# Fitting a nanobody to a bacterial methyltransferase domain

How do you bind a surface where oily side chains sit among amides, histidines and carboxylates? Covering the nonpolar parts can pay off, but every polar group stripped of water needs something in return. That is the problem at this site on our target, a bacterial MnmC-like methyltransferase domain-containing protein. Every structure and outcome we discuss is computed rather than measured.

Here is the target: MKSFKIDQVLTDDGSFTIRHPVYDEEFHSKTGARRETLELYMKASGYSEHLQNCHNPIGILDVGLGLGYNALMTIEFWMQSPGLTDLHMLSLEHTEALVEALTDPETAWKEGWSHEWKLWSQELKKNSASHWSCKLTHPLTGKTLYWSTQVGDARDANFEGCAFDFIWQDAFSSKKNPELWTPEWFSKIARASKPEVSLVTYSVARLVRDNLEAATWKQGRSVLRGLLLLTSRPSSRRPRAGAEAAAAGRAFGRRSSRPAPRGA

And here is the starting nanobody: EVQVVESGGGLVQPGGSLRLSCAASGFTTSFSKLMLGWYRQAPGNQHERVAIISTNGNTWYPDSVKGRFTISRDNAKNTGYLQMNSLKSEDTAVYYCAAEVLTPLGIVYWGQGTQVTVSS

The two are predicted to dock like this:
Amino acid sequence: MKSFKIDQVLTDDGSFTIRHPVYDEEFHSKTGARRETLELYMKASGYSEHLQNCHNPIGILDVGLGLGYNALMTIEFWMQSPGLTDLHMLSLEHTEALVEALTDPETAWKEGWSHEWKLWSQELKKNSASHWSCKLTHPLTGKTLYWSTQVGDARDANFEGCAFDFIWQDAFSSKKNPELWTPEWFSKIARASKPEVSLVTYSVARLVRDNLEAATWKQGRSVLRGLLLLTSRPSSRRPRAGAEAAAAGRAFGRRSSRPAPRGA
Amino acid sequence: EVQVVESGGGLVQPGGSLRLSCAASGFTTSFSKLMLGWYRQAPGNQHERVAIISTNGNTWYPDSVKGRFTISRDNAKNTGYLQMNSLKSEDTAVYYCAAEVLTPLGIVYWGQGTQVTVSS
């Protein structure tokens, strides 16, 4: 297992990011990961409104955990919601060293984080070589967060028992990480999702839009330049009990390709 | 010292109204960052959540009180409120205010309770 060097990059908004050691690309672009940008993502996706109105457990696929900004903002909105519904979040991350760094209280990019974000990020525990998880109960409401992280090639992810309401498609660019912008990928995550699932991404590339359409995703409203909201509405979907009946979010299927130098 | 203190309970006729207050003090975190809730317990029953208000003002109510009870907060006064209208005999209980700082430890600070009695 190789130790990764993490090269920090100061962004235009004064936050920190890193260059990913495998994909050789900075997380979150140079515009940074300011709180107001993350909050807009949660509101524009419809997640904030869904939290107020839902009565069923909420399933979220976090494609590309990275530095954890999307995951922690997701948790924050859920923690602040007065609703009583459980949250099941599955994060996918290629590189275990990033998950280790996320849970480390000394990690530099967390310096500007709230006390709550720092504490929540430290709750993830390693269960196996490729699976991390935690369970947090909100004591005032009694609702529970089930957060799982699968480490390895996202295409090998085990979605058994999953039924996603929202997908954060924040993987690296199609030039650096092309395997997560294909019609096959978008079809796979659609099949693991509820009929009214929303996929949100900052990518506006024509190839990405074409691949989403080929995988039966419909473009929804665009609320900001560079932010797409999409829904899946397959015309001949065969309902299977596994995808809808289980909102538990399974993180521990042994579907590992062990991380290889190329990232599996 | 962290404290949460309820007031405003009392005896009221069916169909009447009461307003409970929840004064919070001693928190190192700003009151605006607390999630607040009201719970009640009648003799022989478990605690029941009757209202929750988030830091951004969003609210939750169970069906048993929805439309009759309103939770609110005044962050400038470090005070939460429960407005109870159209009271029924089954609303008779001790009412507790609860405040929580959103941390993984999830410590909830409870008041001592205030009695509400709806006499028929």
């Amino acid at each position: 297992m190789k130790s990764f060097k993490i090269d920090q990059v100061l962004t235009d908004d004064g936050s920190f990011t890193i260059r990913h050691p495998v994909y050789d690309e900075e997380f979150h672009s140079k515009t940074g990961a300011r709180r107001e940008t993350l909050e807009l993502y949660m509101k524009a996706s419809g997640y904030s409104e869904h939290l107020q109105n839902c009565h069923n457990p909420i399933g979220i696929l976090d494609v590309g955990l990275g530095l954890g900004y999307n995951a922690l903002m997701t948790i924050e909105f859920w923690m602040q919601s007065p609703g009583l519904t459980d949250l099941h979040m599955l994060s996918l991350e290629h590189t275990e060293a990033l998950v280790e760094a996320l849970t480390d209280p000394e990690t530099a990019w967390k310096e500007g984080w709230s006390h709550e974000w720092k504490l929540w990020s430290q709750e993830l525990k390693k269960n196996s070589a490729s699976h991390w998880s935690c369970k947090l109960t909100h004591p005032l409401t009694g609702k529970t967060l089930y957060w799982s992280t699968q480490v390895g090639d996202a295409r090998d992810a085990n979605f058994e028992g999953c039924a996603f309401d929202f997908i954060w498609q924040d993987a690296f660019s199609s030039k650096k990480n092309p395997e997560l912008w294909t019609p096959e990928w978008f079809s796979k995550i659609a099949r693991a999702s509820k009929p009214e699932v929303s996929l949100v991404t900052y990518s506006v590339a024509r190839l990405v839009r074409d691949n989403l359409e080929a995988a039966t995703w419909k473009q929804g409203r665009s609320v900001l330049r560079g932010l797409l909201l999409l829904t899946s509405r397959p015309s001949s979907r065969r309902p299977r009990a596994g995808a809808e009946a289980a909102a538990a979010g399974r993180a521990f299927g042994r579907r590992s390709s062990r991380p290889a130098p190329r990232g599996a | 010292e962290v404290q949460v203190v309820e007031s405003g309970g009392g005896l009221v006729q069916p169909g009447g109204s009461l307003r409970l207050s929840c004064a919070a003090s001693g928190f190192t975190t700003s009151f605006s960052k607390l999630m607040l809730g009201w719970y009640r317990q009648a003799p022989g029953n478990q605690h029941e959540r009757v209202a929750i208000i988030s830091t951004n003002g969003n609210t939750w109510y169970p069906d048993s009180v929805k439309g009759r009870f309103t939770i609110s907060r005044d962050n400038a006064k470090n005070t939460g409120y429960l407005q109870m209208n159209s009271l029924k005999s089954e609303d008779t209980a001790v009412y507790y205010c609860a405040a929580e700082v959103l941390t993984p430890l999830g410590i909830v600070y409870w008041g001592q309770g205030t009695q509400v009695t709806v006499s028929s």

We number sequentially along each chain, without an antibody scheme. Each round edits the best design so far, which we call the baseline.

## Round 1: M35N

For the M35N variant, in CDR1, we'd expect weaker binding than the baseline's. The methionine lies against target Q80, H138 and L140, whereas the asparagine variant cannot be placed reliably. A shorter, polar side chain probably fills that space poorly. We keep methionine.

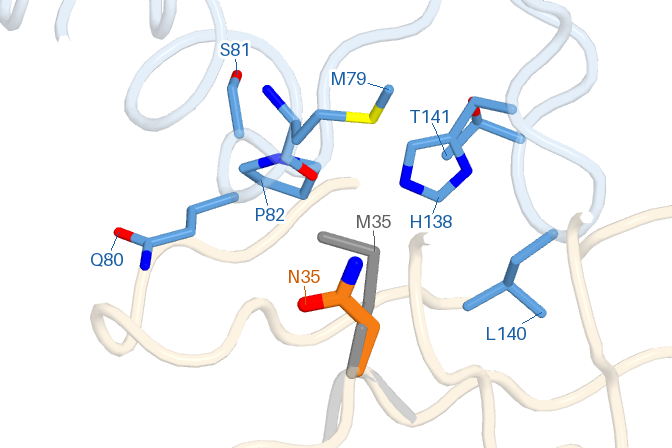
M35N is overlaid on the earlier pose, with the old side chain gray, the new one orange, and target residues, including Q80, H138 and L140, blue. Here and below, any dashes link polar atoms that lie close in one sampled model; a bond that most other predictions lack is treated as absent in the text.

## Round 2: P104D

The binder bearing P104D, in CDR3, is predicted to outperform the baseline. Proline touches target L119, W120 and E123, yet aspartate finds no lasting partner. Next door, binder T103 gains contact with target H115. Perhaps removing the rigid ring lets the loop settle differently, though the contacts alone don't explain the gain. P104D joins the baseline.

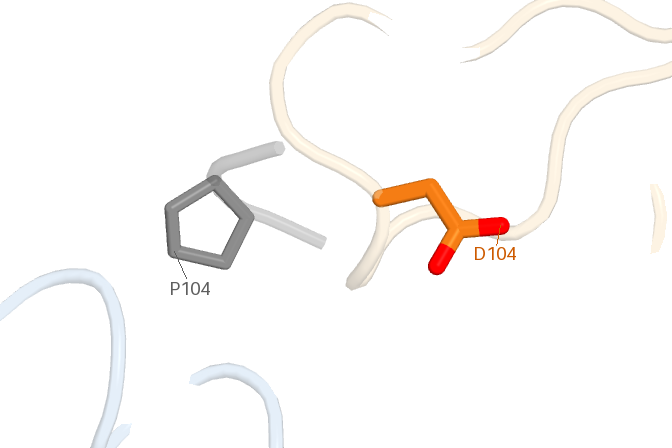
P104D is shown with the old binder overlaid on the new pose and no target residue close enough to draw.

## Round 3: E100K and L102M

With E100K and L102M together in CDR3, the modelled binder grips the target about as tightly as before. Lysine loses glutamate's hydrogen bond to target H138 but rests against H138, P139 and L140. Methionine only grazes target Q80 and E116, where leucine meets M79 and Q80. We can't separate the two effects, and neither edit stays.

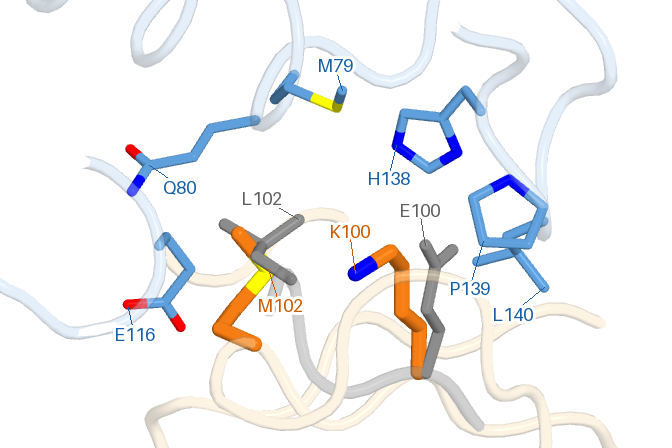
E100K and L102M appear with target M79, Q80, E116, H138, P139 and L140.

## Round 4: T103N

Applied to the baseline, T103N in CDR3 is predicted to be neutral for binding. Both small polar side chains lean on H115 and E116 in a target helix, which suggests that either suits this polar patch. Threonine stays.

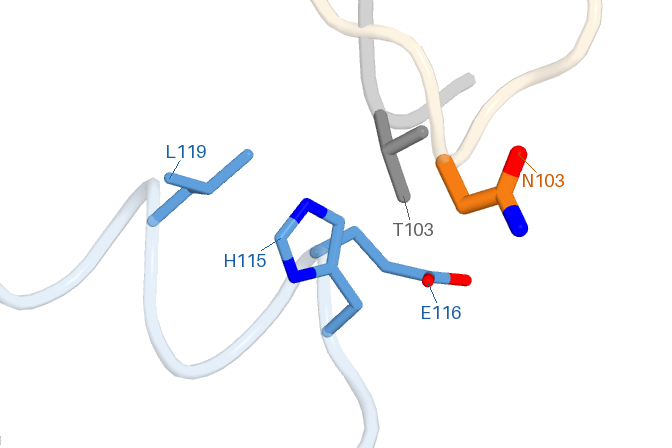
T103N appears with target H115, E116 and L119.

## Round 5: T55N and V108I

When T55N in CDR2 and V108I in CDR3 are introduced, computed binding is essentially unchanged. Binder position 55 just brushes target Q80 either way. Isoleucine covers target P139 and L140 as valine does, so its extra carbon finds no new partner. We carry neither forward.

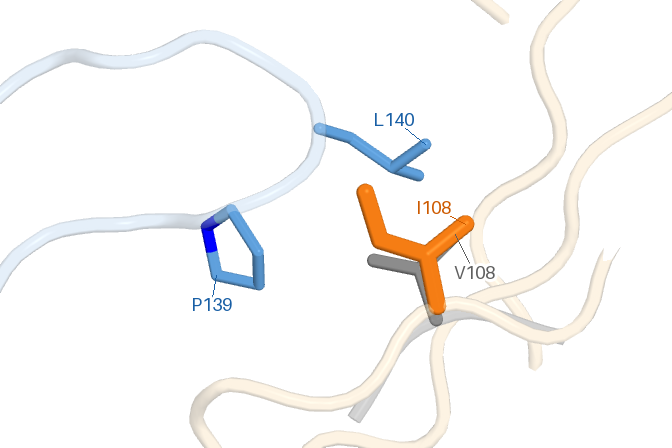
V108I appears with target P139 and L140.

## Round 6: G37L

For G37L, in CDR1, we'd expect binding to be far weaker than the baseline's. Glycine sits just within reach of target L140, and with leucine there is no dependable model of the complex. The likely trouble is a branched side chain crowding a spot that holds only a hydrogen in the baseline. Glycine stays.

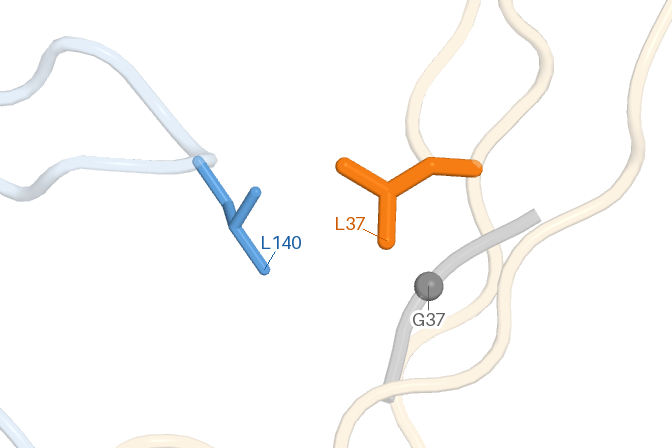
G37L appears with target L140.

## Round 7: M35S

The binder bearing M35S, in CDR1, falls far below the baseline in predicted binding. Methionine reaches target Q80, H138 and L140, while serine leaves the binding arrangement uncertain. Both short polar replacements fare poorly, suggesting that length and nonpolar character matter here. We keep the baseline.

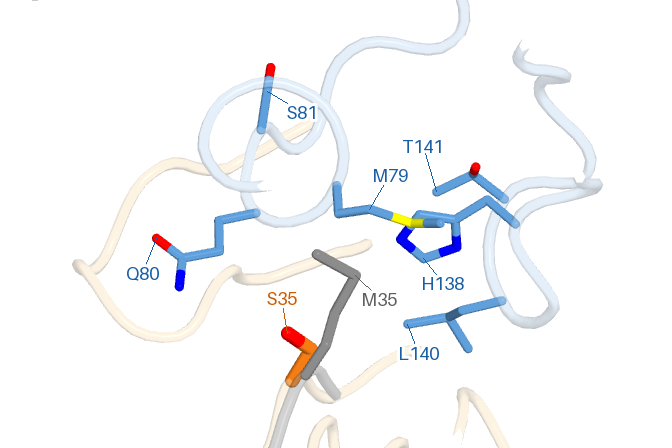
M35S appears with target residues including Q80, H138 and L140.

## Round 8: N58Q

The N58Q form, edited in CDR2, is expected to hold the target about as tightly as the baseline does. Glutamine extends the amide by one carbon but meets the same target residues, Q52 and P82. Extra reach alone seems to offer little, and we set it aside.

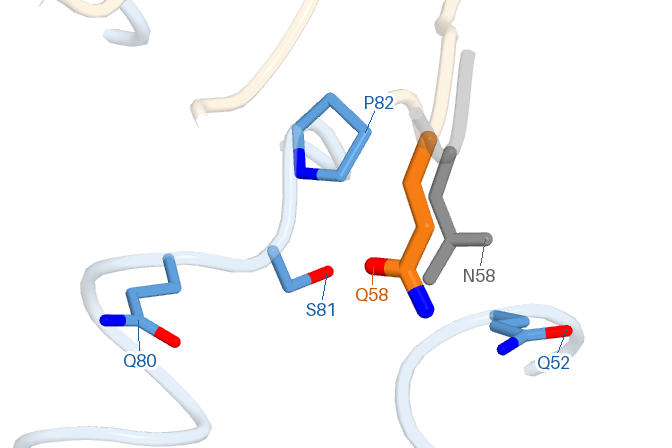
N58Q appears with target Q52, Q80, S81 and P82.

## Round 9: N58L and V108A

Applied together, N58L in CDR2 and V108A in CDR3 strongly favor predicted binding. Leucine keeps asparagine's contacts with target Q52 and P82, and its hydrocarbon may suit the proline ring better. Alanine keeps target P139 but gives up L140.

Elsewhere, binder L102 picks up target E116, and binder E100 loses its hydrogen bond to target H138. Neither edit is tested alone, so we can credit only the pair. Both enter the baseline.

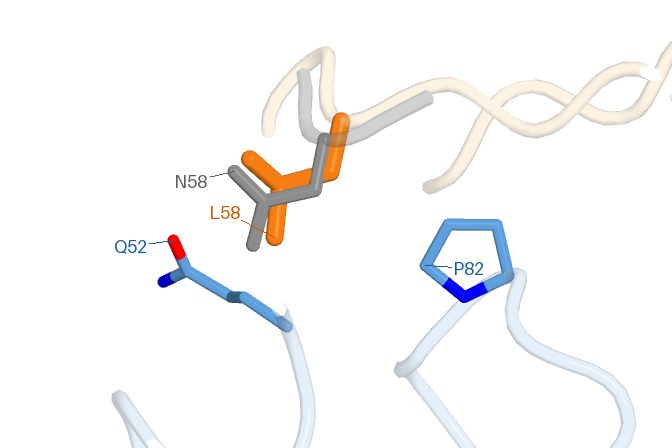
N58L appears with target Q52 and P82.

## Round 10: E100A

When E100A is introduced into CDR3, modelled binding improves. In this baseline, glutamate lies against target P139 and L140 without its earlier hydrogen bond. Alanine keeps both contacts, plausibly sparing the cost of holding a charge against nonpolar groups.

The neighbors shift too. Binder T55 gains a hydrogen bond to target Q80, and binder T103 gains target E116. Binder L102 trades target E116 for M79, while binder M35 loses target L140. We carry E100A forward.

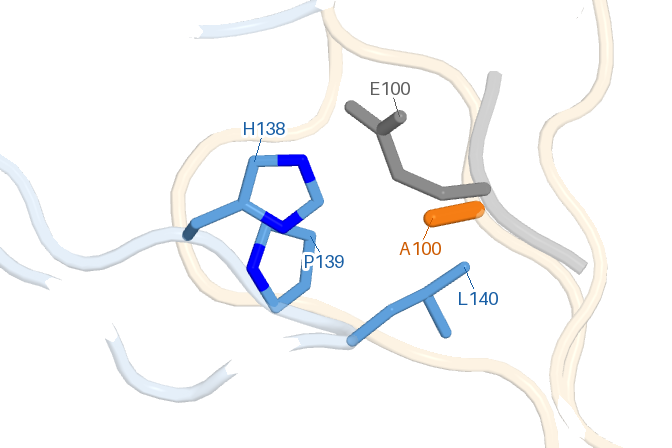
E100A appears with target H138, P139 and L140.

## Round 11: L102D

For the L102D variant, in CDR3, we'd expect weaker binding than the baseline's. Leucine rests on target M79, whereas aspartate hydrogen-bonds to target Q80 and lies against E116. Losing a nonpolar contact and bringing two carboxylates together probably outweighs the new bond. Leucine stays.

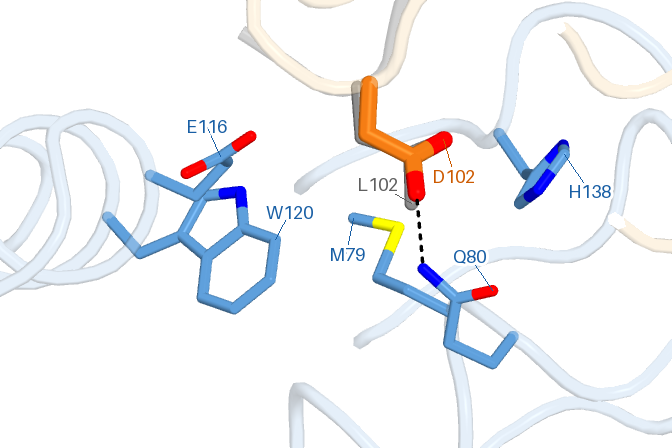
L102D appears with target residues including M79, Q80 and E116.

## Round 12: S30P

The binder bearing S30P, in CDR1, is predicted to perform like the baseline. Neither side chain engages the target consistently. Elsewhere, binder M35 regains target L140, binder L105 meets target L136, and binder G106 forms a backbone hydrogen bond with target T137. Binder A108 loses target P139. These shifts bring no clear net benefit, so serine stays.

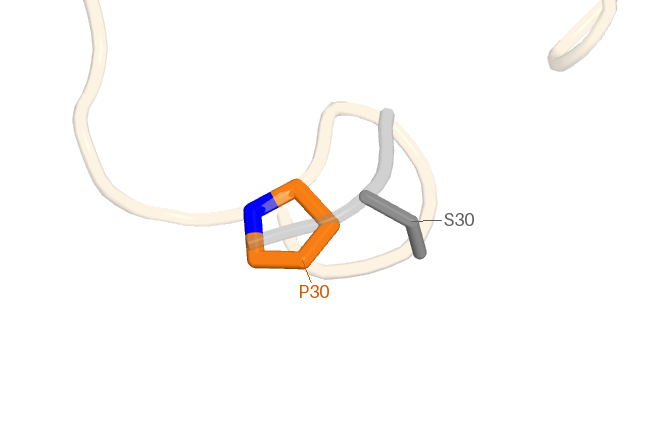
S30P is shown with no target residue near enough to draw.

## Round 13: V101S

The V101S form, edited in CDR3, has about the same computed grip as the baseline. Valine has no regular target partner, and serine only skims target P139, which binder A108 now loses. This side chain seems to contribute little to the interface. We keep valine.

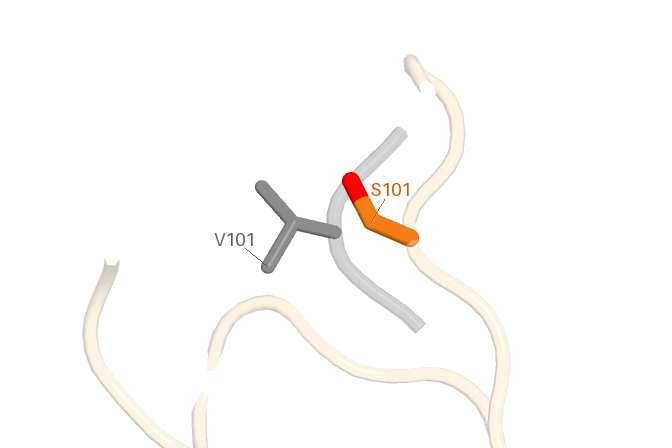
V101S is shown with no target residue within drawing range.

## Round 14: G37M

Applied to the baseline, G37M in CDR1 is predicted to disfavor binding. Methionine presses against target L140, which glycine scarcely reaches, and binder M35 gains target Q80 and L140. But binder I52 loses target T141, binder A108 loses target P139, and binder T55 loses its hydrogen bond to target Q80. As with leucine, bulk here may disturb the surrounding fit. Glycine stays.

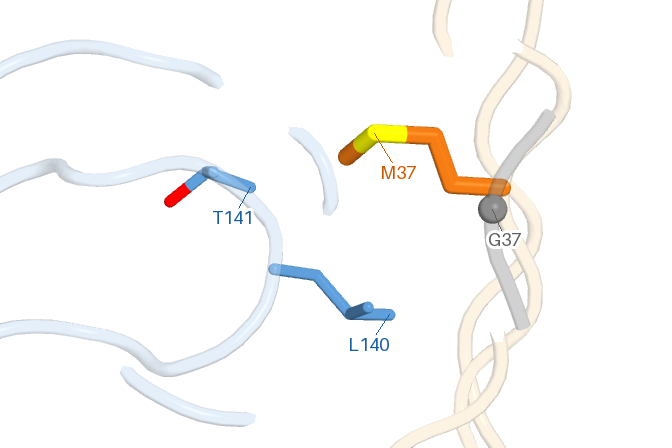
G37M appears with target L140 and T141.

## What this target wants

The best design carries N58L, E100A, P104D and V108A, and it is predicted to bind far better than the start, with a confidently modelled interface.

Here is its sequence: EVQVVESGGGLVQPGGSLRLSCAASGFTTSFSKLMLGWYRQAPGNQHERVAIISTNGLTWYPDSVKGRFTISRDNAKNTGYLQMNSLKSEDTAVYYCAAAVLTDLGIAYWGQGTQVTVSS

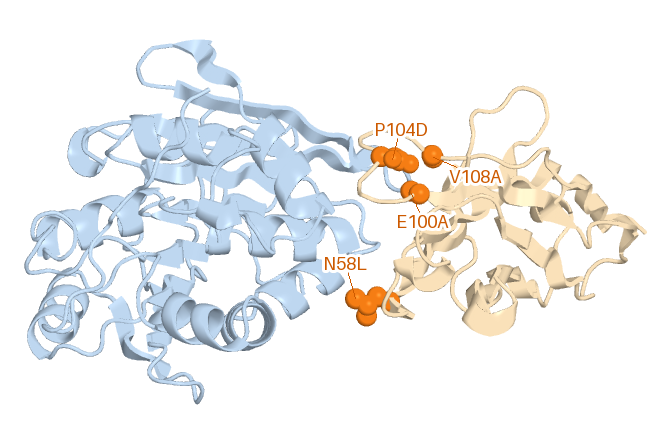
The final complex shows the target in pale blue and the binder in pale orange, with side chains changed from the start as orange spheres.

Around the target's H138 to T141 stretch, the predictions favor a long nonpolar side chain at binder position 35, glycine at 37 and a small, uncharged alanine at 100. Binder framework residues Y39 and R49 hydrogen-bond to the target backbone there, although no round tests them.

Around target P82, the binder offers the hydrophobic I52, L58 and W60, with L58 favored as part of a pair with A108. In CDR3, the predictions favor leucine at 102 against target M79, accept threonine or asparagine at 103, and prefer aspartate to proline at 104.

They argue against short polar residues at binder position 35, bulk at 37 and a carboxylate at 102, even when the edit adds a contact or a hydrogen bond.